Shaping an antibody against an Lrp/AsnC family regulator

Let us begin with a tyrosine. It sat on a helix of our target, an Lrp/AsnC family transcriptional regulator from Pseudomonadota, with charged and hydrophobic side chains around it and a strand running nearby. Facing it was the binder, an antibody Fv. The structures and effects described here were all computed rather than measured, and real binding may differ.

Target sequence: MQNLEDSGVITKRVALLDPDKLNIGVTVFVRIKTNQHTYEWLDNFAKGIEKIDEVIELYRMSGDIDYLLRVVVPDIQGFDAVYKRLISIADLADVSSNFAMEKIKYTTKLPLNYAG

Starting antibody: VH: EVQLVESGGGLVQPGGSLRLSCAASGFNFSLFGMNWVRQAPGKGLEWVGEIESKHFSYTTHYAESVKGRFTISRDDSKNSLYLQMNSLKTEDTAVYYCAREPPIGGNDPDNPNFEAPWGQGTTVTVSS VL: DIVMTQTPLSLSVTPGQPASISCKSSQSLAYNDDITLLNWVLQKPGQSPQRLIYEASNRDSGVPDRFSGSGSGTDFTLKISRVEAEDVGVYYCMQSLGLLTFGQGTKLEIK

The predicted pose of the binder on its target:
Amino acid sequence: MQNLEDSGVITKRVALLDPDKLNIGVTVFVRIKTNQHTYEWLDNFAKGIEKIDEVIELYRMSGDIDYLLRVVVPDIQGFDAVYKRLISIADLADVSSNFAMEKIKYTTKLPLNYAG
Amino acid sequence: EVQLVESGGGLVQPGGSLRLSCAASGFNFSLFGMNWVRQAPGKGLEWVGEIESKHFSYTTHYAESVKGRFTISRDDSKNSLYLQMNSLKTEDTAVYYCAREPPIGGNDPDNPNFEAPWGQGTTVTVSS
Amino acid sequence: DIVMTQTPLSLSVTPGQPASISCKSSQSLAYNDDITLLNWVLQKPGQSPQRLIYEASNRDSGVPDRFSGSGSGTDFTLKISRVEAEDVGVYYCMQSLGLLTFGQGTKLEIK
């Protein structure tokens, strides 16, 4: 463990928590399109997202959407609150949301065999 | 420019029906919930009802005074909000405003998505 | 429903003098530790309502700095440091934490 931390392969040590016991068992994937493609716009958007604890992942995407968020909430009312905050951060061309109906596979266990 | 424009008001007899429209422009209408608010002559503002965005399946909520008589709908392809008013009473006489749902957590007053637009209102008179 | 109570319901103010309007809610309007969903709305004579203050204390774009909002939880105040003739109208507090509700309104007049 010490050698992996010294090399930076181990970045952090965290507890794995049960989201159902924290009342955040609902996952929503939010897809965002923007007409604004500057780094200044992205910096402002990212800073606004950092203030929303329910948004646990943000990715800049290739293809038909520009950004993907993973949002965790207790229910639809909880997502309504997050959604209203999302649309106020920056000028967005479109927002679409998909509720994860079933978690079939989820793991933080990274594959180690590609480290050569 | 963000704008809301109501239309469809007029004179109607008690028990009659009327349909109001609200045309939206200058923002992405489909992202926002919308409200109807009314003001009787010489009185204060009274919330009538709301319709949520497509993300919440266009769910509607109504004030108790209008529940069962009024229906809110929207057509995102036309950037339009509607209020269908049935079984009208003299107490429904008011100026009717549409208003965009207030945003949360904005810190840039120049952001169009943070504005709080109200329409100019349309007058409904219910009398015999 | 969240009940909003304004006092006073009417104000008559000499131009240049301050004015203060109180609004109390039947429950806390805190959305979280940083955000309180209390708004102040002005309806000038013959006009539609317009927002002056959002989130208890922030002035909307174009609102003069003589207007200030304060308060938290259930108790809120709108102050006008120097009333001008153009400030005439009816002031409403409005909460947006739940289904929208309004105070009764405070009519501001110049004496």
């Amino acid at each position: 463990m010490q050698n992996l931390e010294d090399s930076g392969v181990i970045t952090k040590r965290v507890a794995l928590l049960d989201p159902d016991k924290l009342n955040i068992g609902v996952t929503v994937f939010v897809r965002i399109k923007t007409n604004q493609h500057t780094y200044e716009w992205l910096d402002n958007f990212a800073k606004g997202i950092e203030k929303i604890d329910e948004v646990i992942e943000l990715y800049r995407m290739s293809g038909d959407i520009d950004y993907l968020l993973r949002v965790v909430v207790p229910d639809i009312q909880g997502f309504d609150a997050v959604y209203k905050r999302l649309i106020s951060i920056a000028d967005l061309a479109d927002v679409s949301s998909n509720f994860a109906m079933e978690k079939i596979k989820y793991t933080t266990k990274l594959p180690l065999n590609y480290a050569g | 420019e963000v704008q809301l424009v109501e239309s469809g008001g007029g004179l109607v007899q008690p028990g009659g029906s009327l349909r109001l429209s609200c045309a939206a422009s200058g923002f992405n209408f489909s992202l926002f919930g919308m409200n109807w608010v009314r003001q009787a002559p010489g009185k204060g503002l009274e919330w009538v009802g709301e319709i949520e965005s497509k993300h919440f399946s266009y769910t509607t909520h109504y004030a108790e005074s209008v529940k069962g008589r009024f229906t809110i709908s929207r057509d995102d392809s036309k950037n339009s909000l509607y209020l269908q008013m049935n079984s009208l009473k003299t107490e429904d006489t008011a100026v009717y405003y549409c208003a965009r749902e207030p945003p949360i957590g904005g810190n840039d007053p120049d952001n169009p998505n943070f504005e709080a637009p109200w329409g100019q209102g349309t007058t409904v008179t219910v009398s015999s | 429903d969240i009940v909003m109570t304004q006092t006073p319901l009417s104000l008559s103010v000499t131009p240049g003098q301050p004015a203060s309007i109180s609004c109390k809610s039947s429950q806390s309007l805190a959305y979280n530790d940083d955000i309180t969903l209390l708004n102040w709305v002005l309806q000038k004579p013959g006009q539609s309502p317009q927002r002056l203050i959002y989130e208890a204390s922030n002035r909307d774009s174009g609102v003069p700095d003589r207007f200030s909002g304060s308060g938290s939880g259930t108790d809120f105040t709108l102050k006008i440091s120097r009333v001008e003739a153009e400030d005439v109208g009816v002031y409403y507090c409005m909460q947006s934490l739940g289904l929208l509700t309004f105070g009764q309104g405070t009519k501001l007049e110049i004496k």

Numbering runs sequentially along each chain, without an antibody scheme. That tyrosine, target Tyr83, was met at the start by heavy-chain Leu31, His55 and Phe56. Heavy-chain Glu101 formed a salt bridge with target Lys84, while light-chain Tyr31 rested on target Ala81 and Arg85. Each candidate was built from the best design so far, the current lead, and compared with it.

1. Our model estimated that heavy-chain Asn107Asp/light-chain Asn32Tyr left binding about the same. The new CDR-H3 aspartate turned a glancing contact with target Lys51 into a salt bridge. In CDR-L1, where asparagine had only brushed target Arg85, tyrosine lay against target Pro74, Gln77 and Gly78 and hydrogen-bonded to Asp75. Other contacts shifted too, and losses such as the salt bridge from heavy-chain Lys54 to target Asp94 may have offset the gains. Neither mutation was kept.

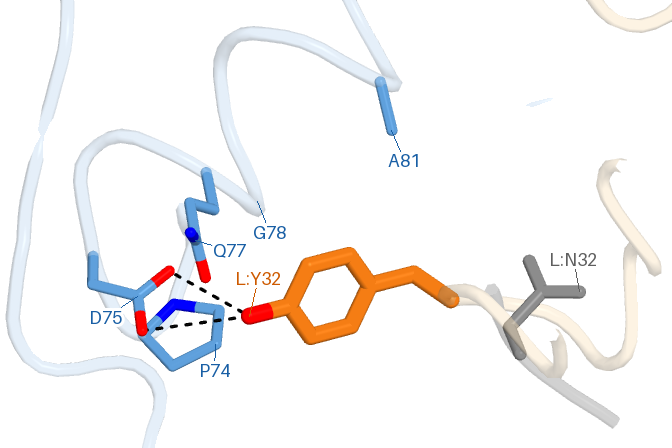
Light-chain Asn32Tyr is shown near target Pro74, Asp75, Gln77 and Gly78, with the old binder laid onto the new pose, the old side chain gray, the new one orange and target residues blue. Only one of the repeated predictions is pictured each time, with dashes for its possible hydrogen bonds; only those that persist from model to model count as bonds in the text.

2. With heavy-chain Gly33His, predicted engagement with the target intensified. Glycine had made no lasting contact from this CDR-H1 position, whereas histidine hydrogen-bonded to target Asp80. Giving that carboxylate a donor probably helped, and heavy-chain Glu52 also no longer held its negative charge close to it. The gain came despite lost polar contacts from heavy-chain Lys54 and His55, and this candidate became the current lead.

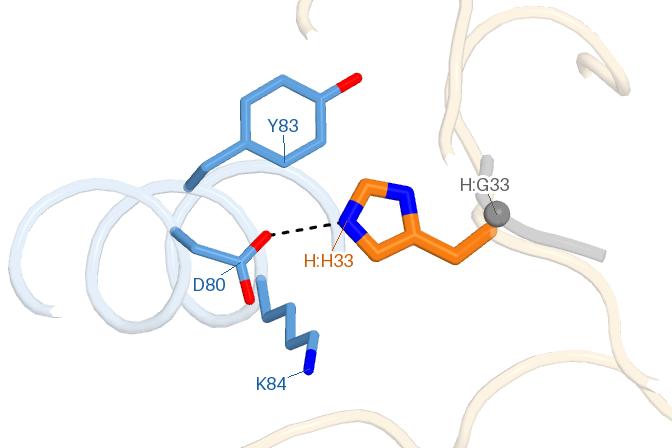
Heavy-chain Gly33His is shown with target Asp80, Tyr83 and Lys84.

3. Heavy-chain Ile104Asp/light-chain Ile35Gln was predicted to make the antibody a less potent binder. The CDR-H3 isoleucine had lain across target Ala81, Lys84 and Arg85, its backbone bonded to Ser88, while the light-chain isoleucine had only grazed target Arg85. The candidate could not be placed reliably, so its contacts were unknown. Aspartate may be a poor match for the hydrocarbon stems of lysine and arginine, but neither mutation was tested alone. Both were dropped.

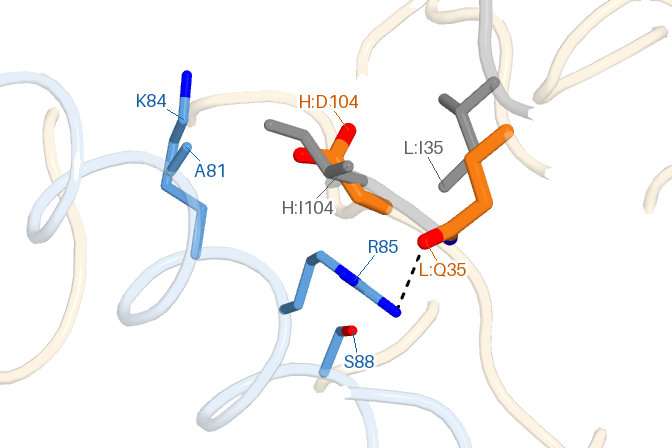
Heavy-chain Ile104Asp/light-chain Ile35Gln is shown with target Ala81, Lys84, Arg85 and Ser88.

4. The calculation for heavy-chain Glu101Tyr suggested poorer binding. This CDR-H3 glutamate had both leaned on target Lys84 and paired with its charge. Tyrosine preserved the packing but not the salt bridge, and heavy-chain Ile104 lost touch with target Ala81. The lysine seemed to favor an acidic partner, and the glutamate stayed.

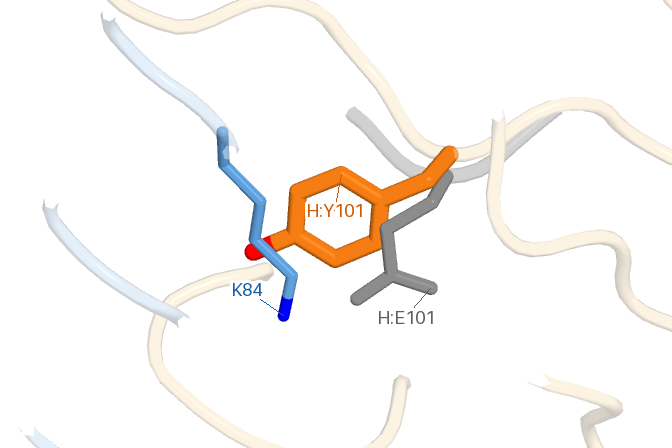
Heavy-chain Glu101Tyr is shown beside target Lys84.

5. With heavy-chain His55Pro/Asp110Gly, the modelled grip tightened. In CDR-H2, histidine had rested on target Tyr83 and Ser96. Proline kept those contacts, added target Val95 and made a backbone hydrogen bond to Ser97, while heavy-chain Lys54 regained its salt bridge with target Asp94. Proline's restricted backbone may have settled the loop against the strand. Heavy-chain position 110 made no steady contact before or after, but glycine could have altered CDR-H3, so the credit could not be divided. Both mutations entered the current lead.

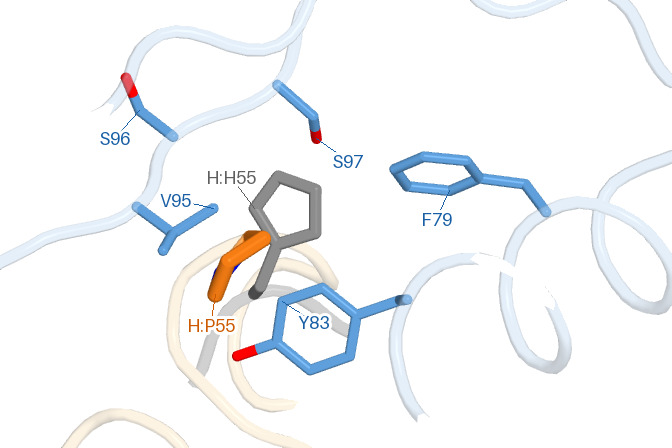
Heavy-chain His55Pro is shown with target Tyr83, Val95, Ser96 and Ser97.

6. Our model estimated that heavy-chain His33Gly/Pro55Phe greatly diminished binding. Glycine gave up the hydrogen bond to target Asp80. Phenylalanine lay against target Phe79 and Tyr83 but lacked proline's contacts along the strand, and the bonds from heavy-chain Ser53 to target Tyr83 and heavy-chain Lys54 to target Asp94 also went. Disturbing the hold on helix and strand together may explain the size of the fall. The current lead stood.

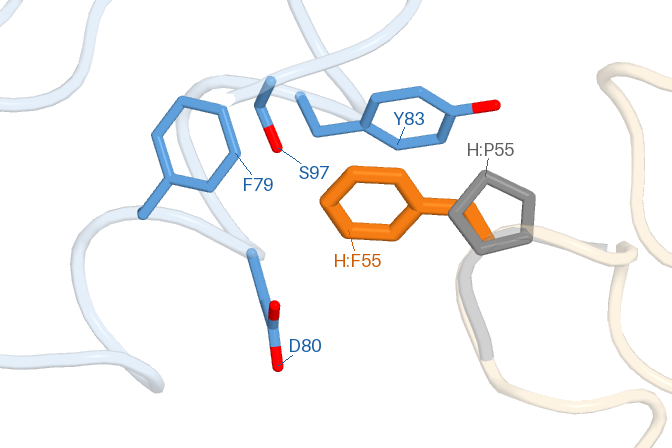
Heavy-chain Pro55Phe is shown with target Phe79, Asp80, Tyr83 and Ser97, the old binder laid onto the new pose.

7. With light-chain Asn32Asp, predicted engagement remained steady. The asparagine had no stable partner, and aspartate only skimmed target Arg85. Opposite charges at a wet interface edge often gain little from each other, which may have been the case here. The mutation was not kept.

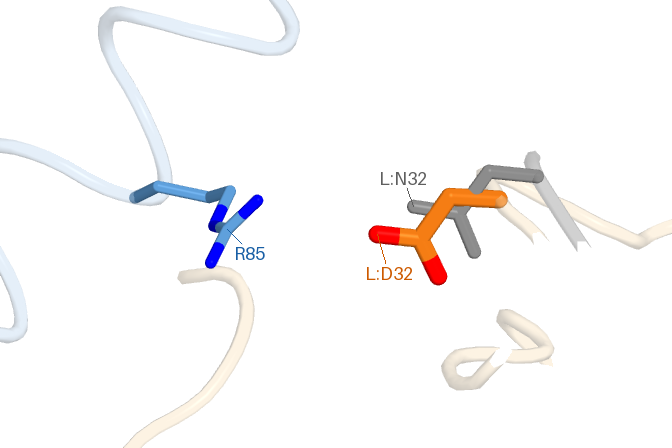
Light-chain Asn32Asp is shown beside target Arg85.

8. Heavy-chain Leu31Phe/light-chain Tyr31Asn rendered the antibody far less potent at binding, according to the prediction. The leucine had nestled against target Leu92 and Val95, its backbone bonded to Tyr83. The tyrosine had covered target Ala81 and Arg85 and hydrogen-bonded to the latter. No dependable arrangement emerged for this candidate, so it could not tell us whether the added heavy-chain bulk or the missing light-chain ring mattered more. Both mutations were set aside.

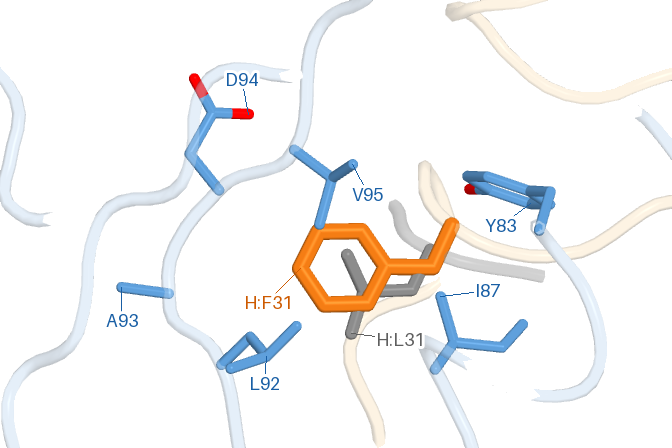
Heavy-chain Leu31Phe is shown with target Tyr83, Ile87, Leu92 and Val95.

9. Evaluating heavy-chain His33Tyr in the model suggested poorer binding. Like histidine, tyrosine hydrogen-bonded to target Asp80, and it also pressed against Asp80, Tyr83 and Lys84. These contacts did not explain the decline, though the longer side chain may have fitted less comfortably beside the helix. Histidine stayed.

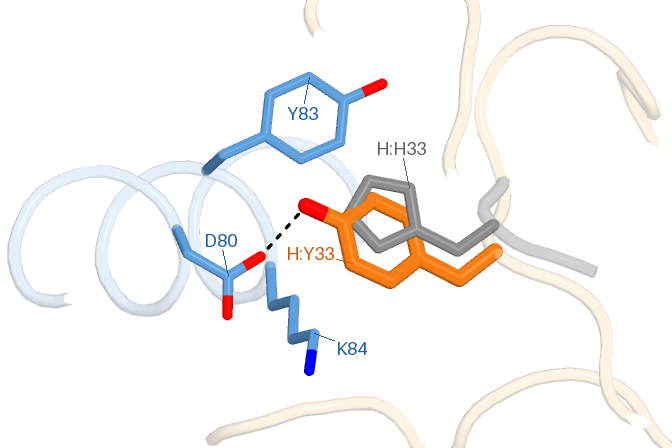
Heavy-chain His33Tyr is shown with target Asp80, Tyr83 and Lys84.

10. With heavy-chain Asn113His, the computed grip neither tightened nor loosened appreciably. This CDR-H3 asparagine had hydrogen-bonded to the backbone of target Ile87, whereas histidine bonded to and rested on target Asp91. It looked like an even exchange of polar partners, and the current lead was unchanged.

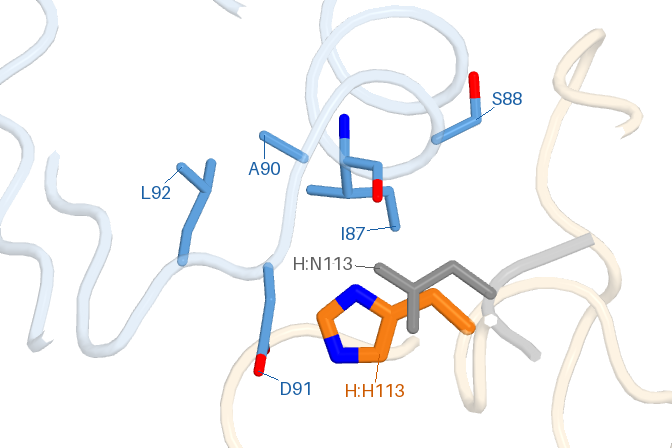
Heavy-chain Asn113His is shown with target Ile87, Ala90 and Asp91.

11. Our model estimated that heavy-chain Leu31Phe, this time alone, sharply diminished binding. The backbone bond to target Tyr83 survived, and the ring reached beyond target Leu92 and Val95 to Ile87, Ala93 and Asp94. Touching more residues evidently did not mean fitting better; perhaps a broad, rigid ring suited this spot less than branched leucine. The mutation was rejected. It could have been enough to cause the fall in candidate 8, which left the effect of light-chain Tyr31Asn unresolved.

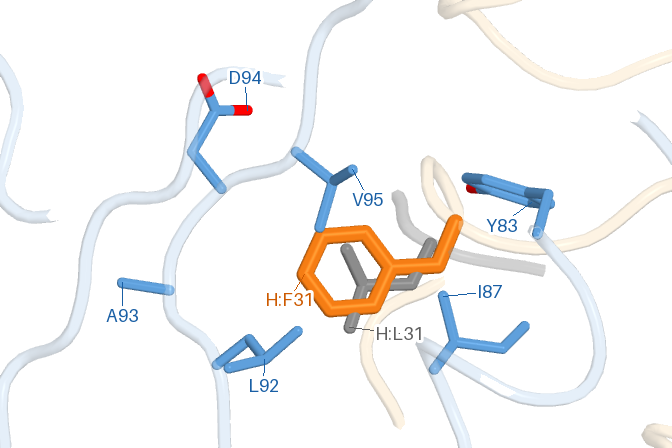
Heavy-chain Leu31Phe is shown among target Tyr83, Ile87, Leu92, Ala93, Asp94 and Val95.

12. With heavy-chain His33Asp, predicted engagement faded dramatically. A hydrogen-bond partner for target Asp80 became a negative charge beside it, and heavy-chain Ser53 lost its bond to target Tyr83. Repulsion was the likely cause. Taken with glycine and tyrosine, this pointed to a moderately sized donor for the position, and histidine was retained.

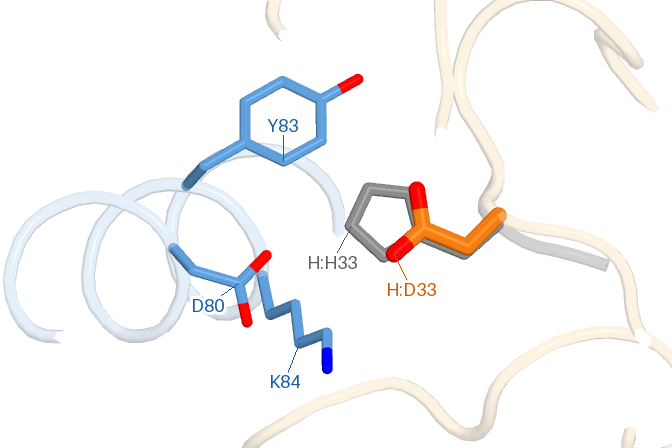
Heavy-chain His33Asp is shown with target Asp80, Tyr83 and Lys84.

13. Heavy-chain Asn113Ser/light-chain Tyr31Phe was predicted to leave the antibody about equally potent at binding. The shorter serine scarcely reached target Ile87 and lost the hydrogen bond to its backbone. Phenylalanine remained on target Ala81 but gave up tyrosine's packing and hydrogen bond with Arg85. Those lost contacts apparently contributed little, at least in this combination. Neither mutation was carried forward.

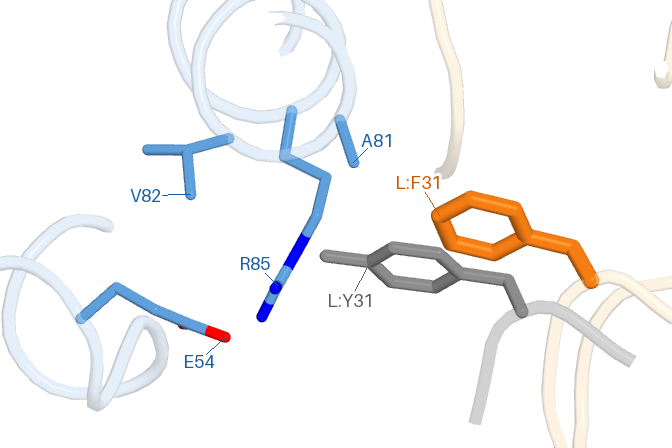
Light-chain Tyr31Phe is shown with target Glu54, Ala81, Val82 and Arg85.

14. The calculation for heavy-chain Phe56Pro suggested far poorer binding. This CDR-H2 phenylalanine had spread over target Ile76, Phe79, Asp80 and Tyr83, while proline hardly reached Asp80. Neighboring heavy-chain Pro55 also lost its backbone bond to target Ser97. The mutation probably both uncovered a largely hydrophobic patch of the helix and bent the loop, and it was discarded.

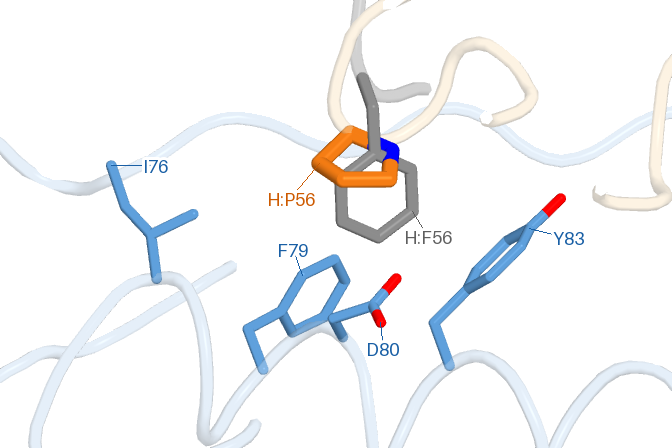
Heavy-chain Phe56Pro is shown with target Ile76, Phe79, Asp80 and Tyr83.

15. With heavy-chain Glu52Gln, the modelled grip tightened. Direct contacts said little, since this CDR-H2 glutamate had no persistent partner in the current lead and glutamine only brushed target Asp80. Recall, though, that the glutamate had sat close to that aspartate in the starting design. A neutral amide of similar size may have relieved repulsion acting over a distance. This candidate became the current lead.

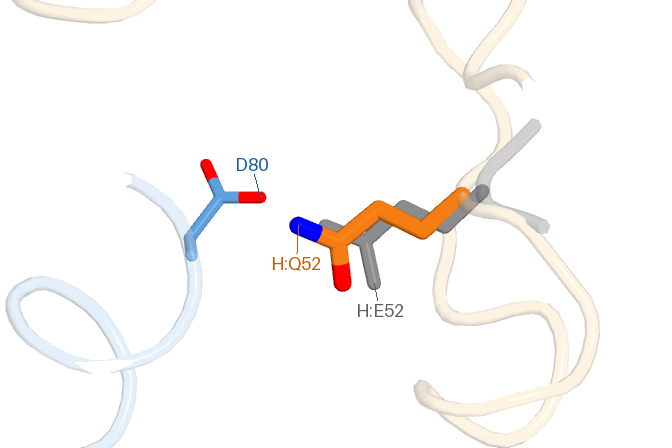
Heavy-chain Glu52Gln is shown beside target Asp80.

16. Our model estimated that heavy-chain Phe114Asn did not appreciably change binding. The CDR-H3 phenylalanine had rested on target Ser88, which asparagine only grazed. A ring lying on a small polar residue presumably offered little hydrophobic benefit to lose. The mutation was not adopted.

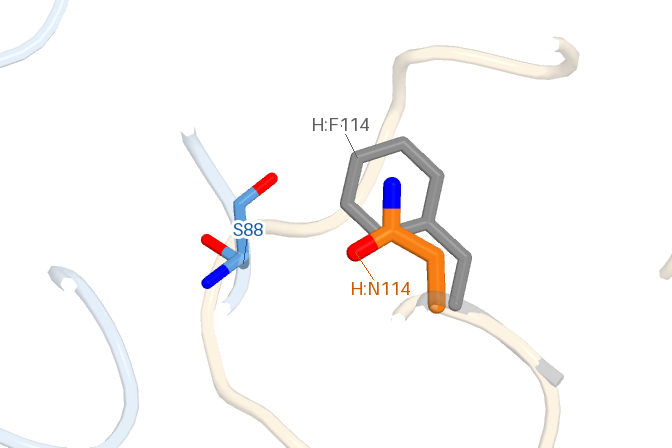
Heavy-chain Phe114Asn is shown beside target Ser88.

17. With heavy-chain Asn107Asp alone, predicted engagement held steady. Neither side chain kept contact with the target, and the salt bridge to target Lys51 seen in candidate 1 did not return. The added charge seemed to have no partner, and the current lead stood.

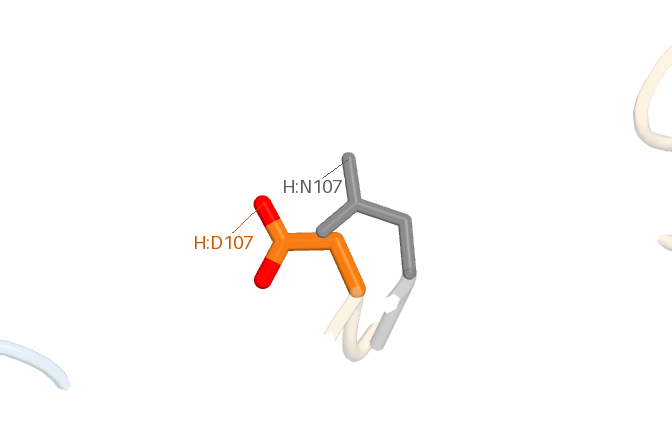
Heavy-chain Asn107Asp is shown with no target residue close enough to be drawn.

The best design overall was therefore candidate 15, carrying heavy-chain Gly33His/Glu52Gln/His55Pro/Asp110Gly and the original light chain. It was predicted to bind far better than the starting antibody, although confidence in its modelled interface was only moderate.

Final antibody: VH: EVQLVESGGGLVQPGGSLRLSCAASGFNFSLFHMNWVRQAPGKGLEWVGEIQSKPFSYTTHYAESVKGRFTISRDDSKNSLYLQMNSLKTEDTAVYYCAREPPIGGNDPGNPNFEAPWGQGTTVTVSS VL: DIVMTQTPLSLSVTPGQPASISCKSSQSLAYNDDITLLNWVLQKPGQSPQRLIYEASNRDSGVPDRFSGSGSGTDFTLKISRVEAEDVGVYYCMQSLGLLTFGQGTKLEIK

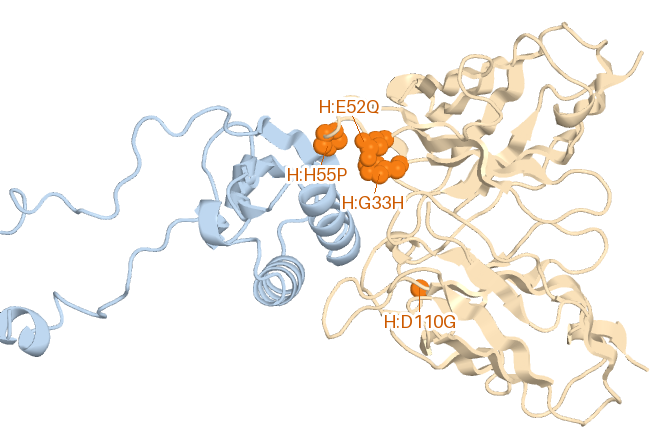
The whole final complex is shown with the target pale blue, the binder pale orange and the side chains that differ from the start as orange spheres.

So what did this target want from a binder? Around target Tyr83, the predictions favored closely fitted hydrophobic side chains: leucine at heavy-chain 31 against target Leu92 and Val95, and phenylalanine at heavy-chain 56 across the helix. They also favored proline at heavy-chain 55 beside the strand, though that position was never changed alone. Near target Asp80 they preferred histidine as a donor at heavy-chain 33 and neutral glutamine at heavy-chain 52. Target Lys84 was best served by glutamate at heavy-chain 101 and, less certainly, isoleucine at heavy-chain 104.

The predictions argued against acids at heavy-chain 33 or 52, bulkier aromatics at heavy-chain 31 or 33, proline in place of the ring at heavy-chain 56, and giving up the salt bridge to target Lys84. The mutations tried at heavy-chain 107, 113 and 114 and light-chain 32 made little difference. What the predictions favored was matching shape and charge at the center of the site, more than adding contacts at its edge.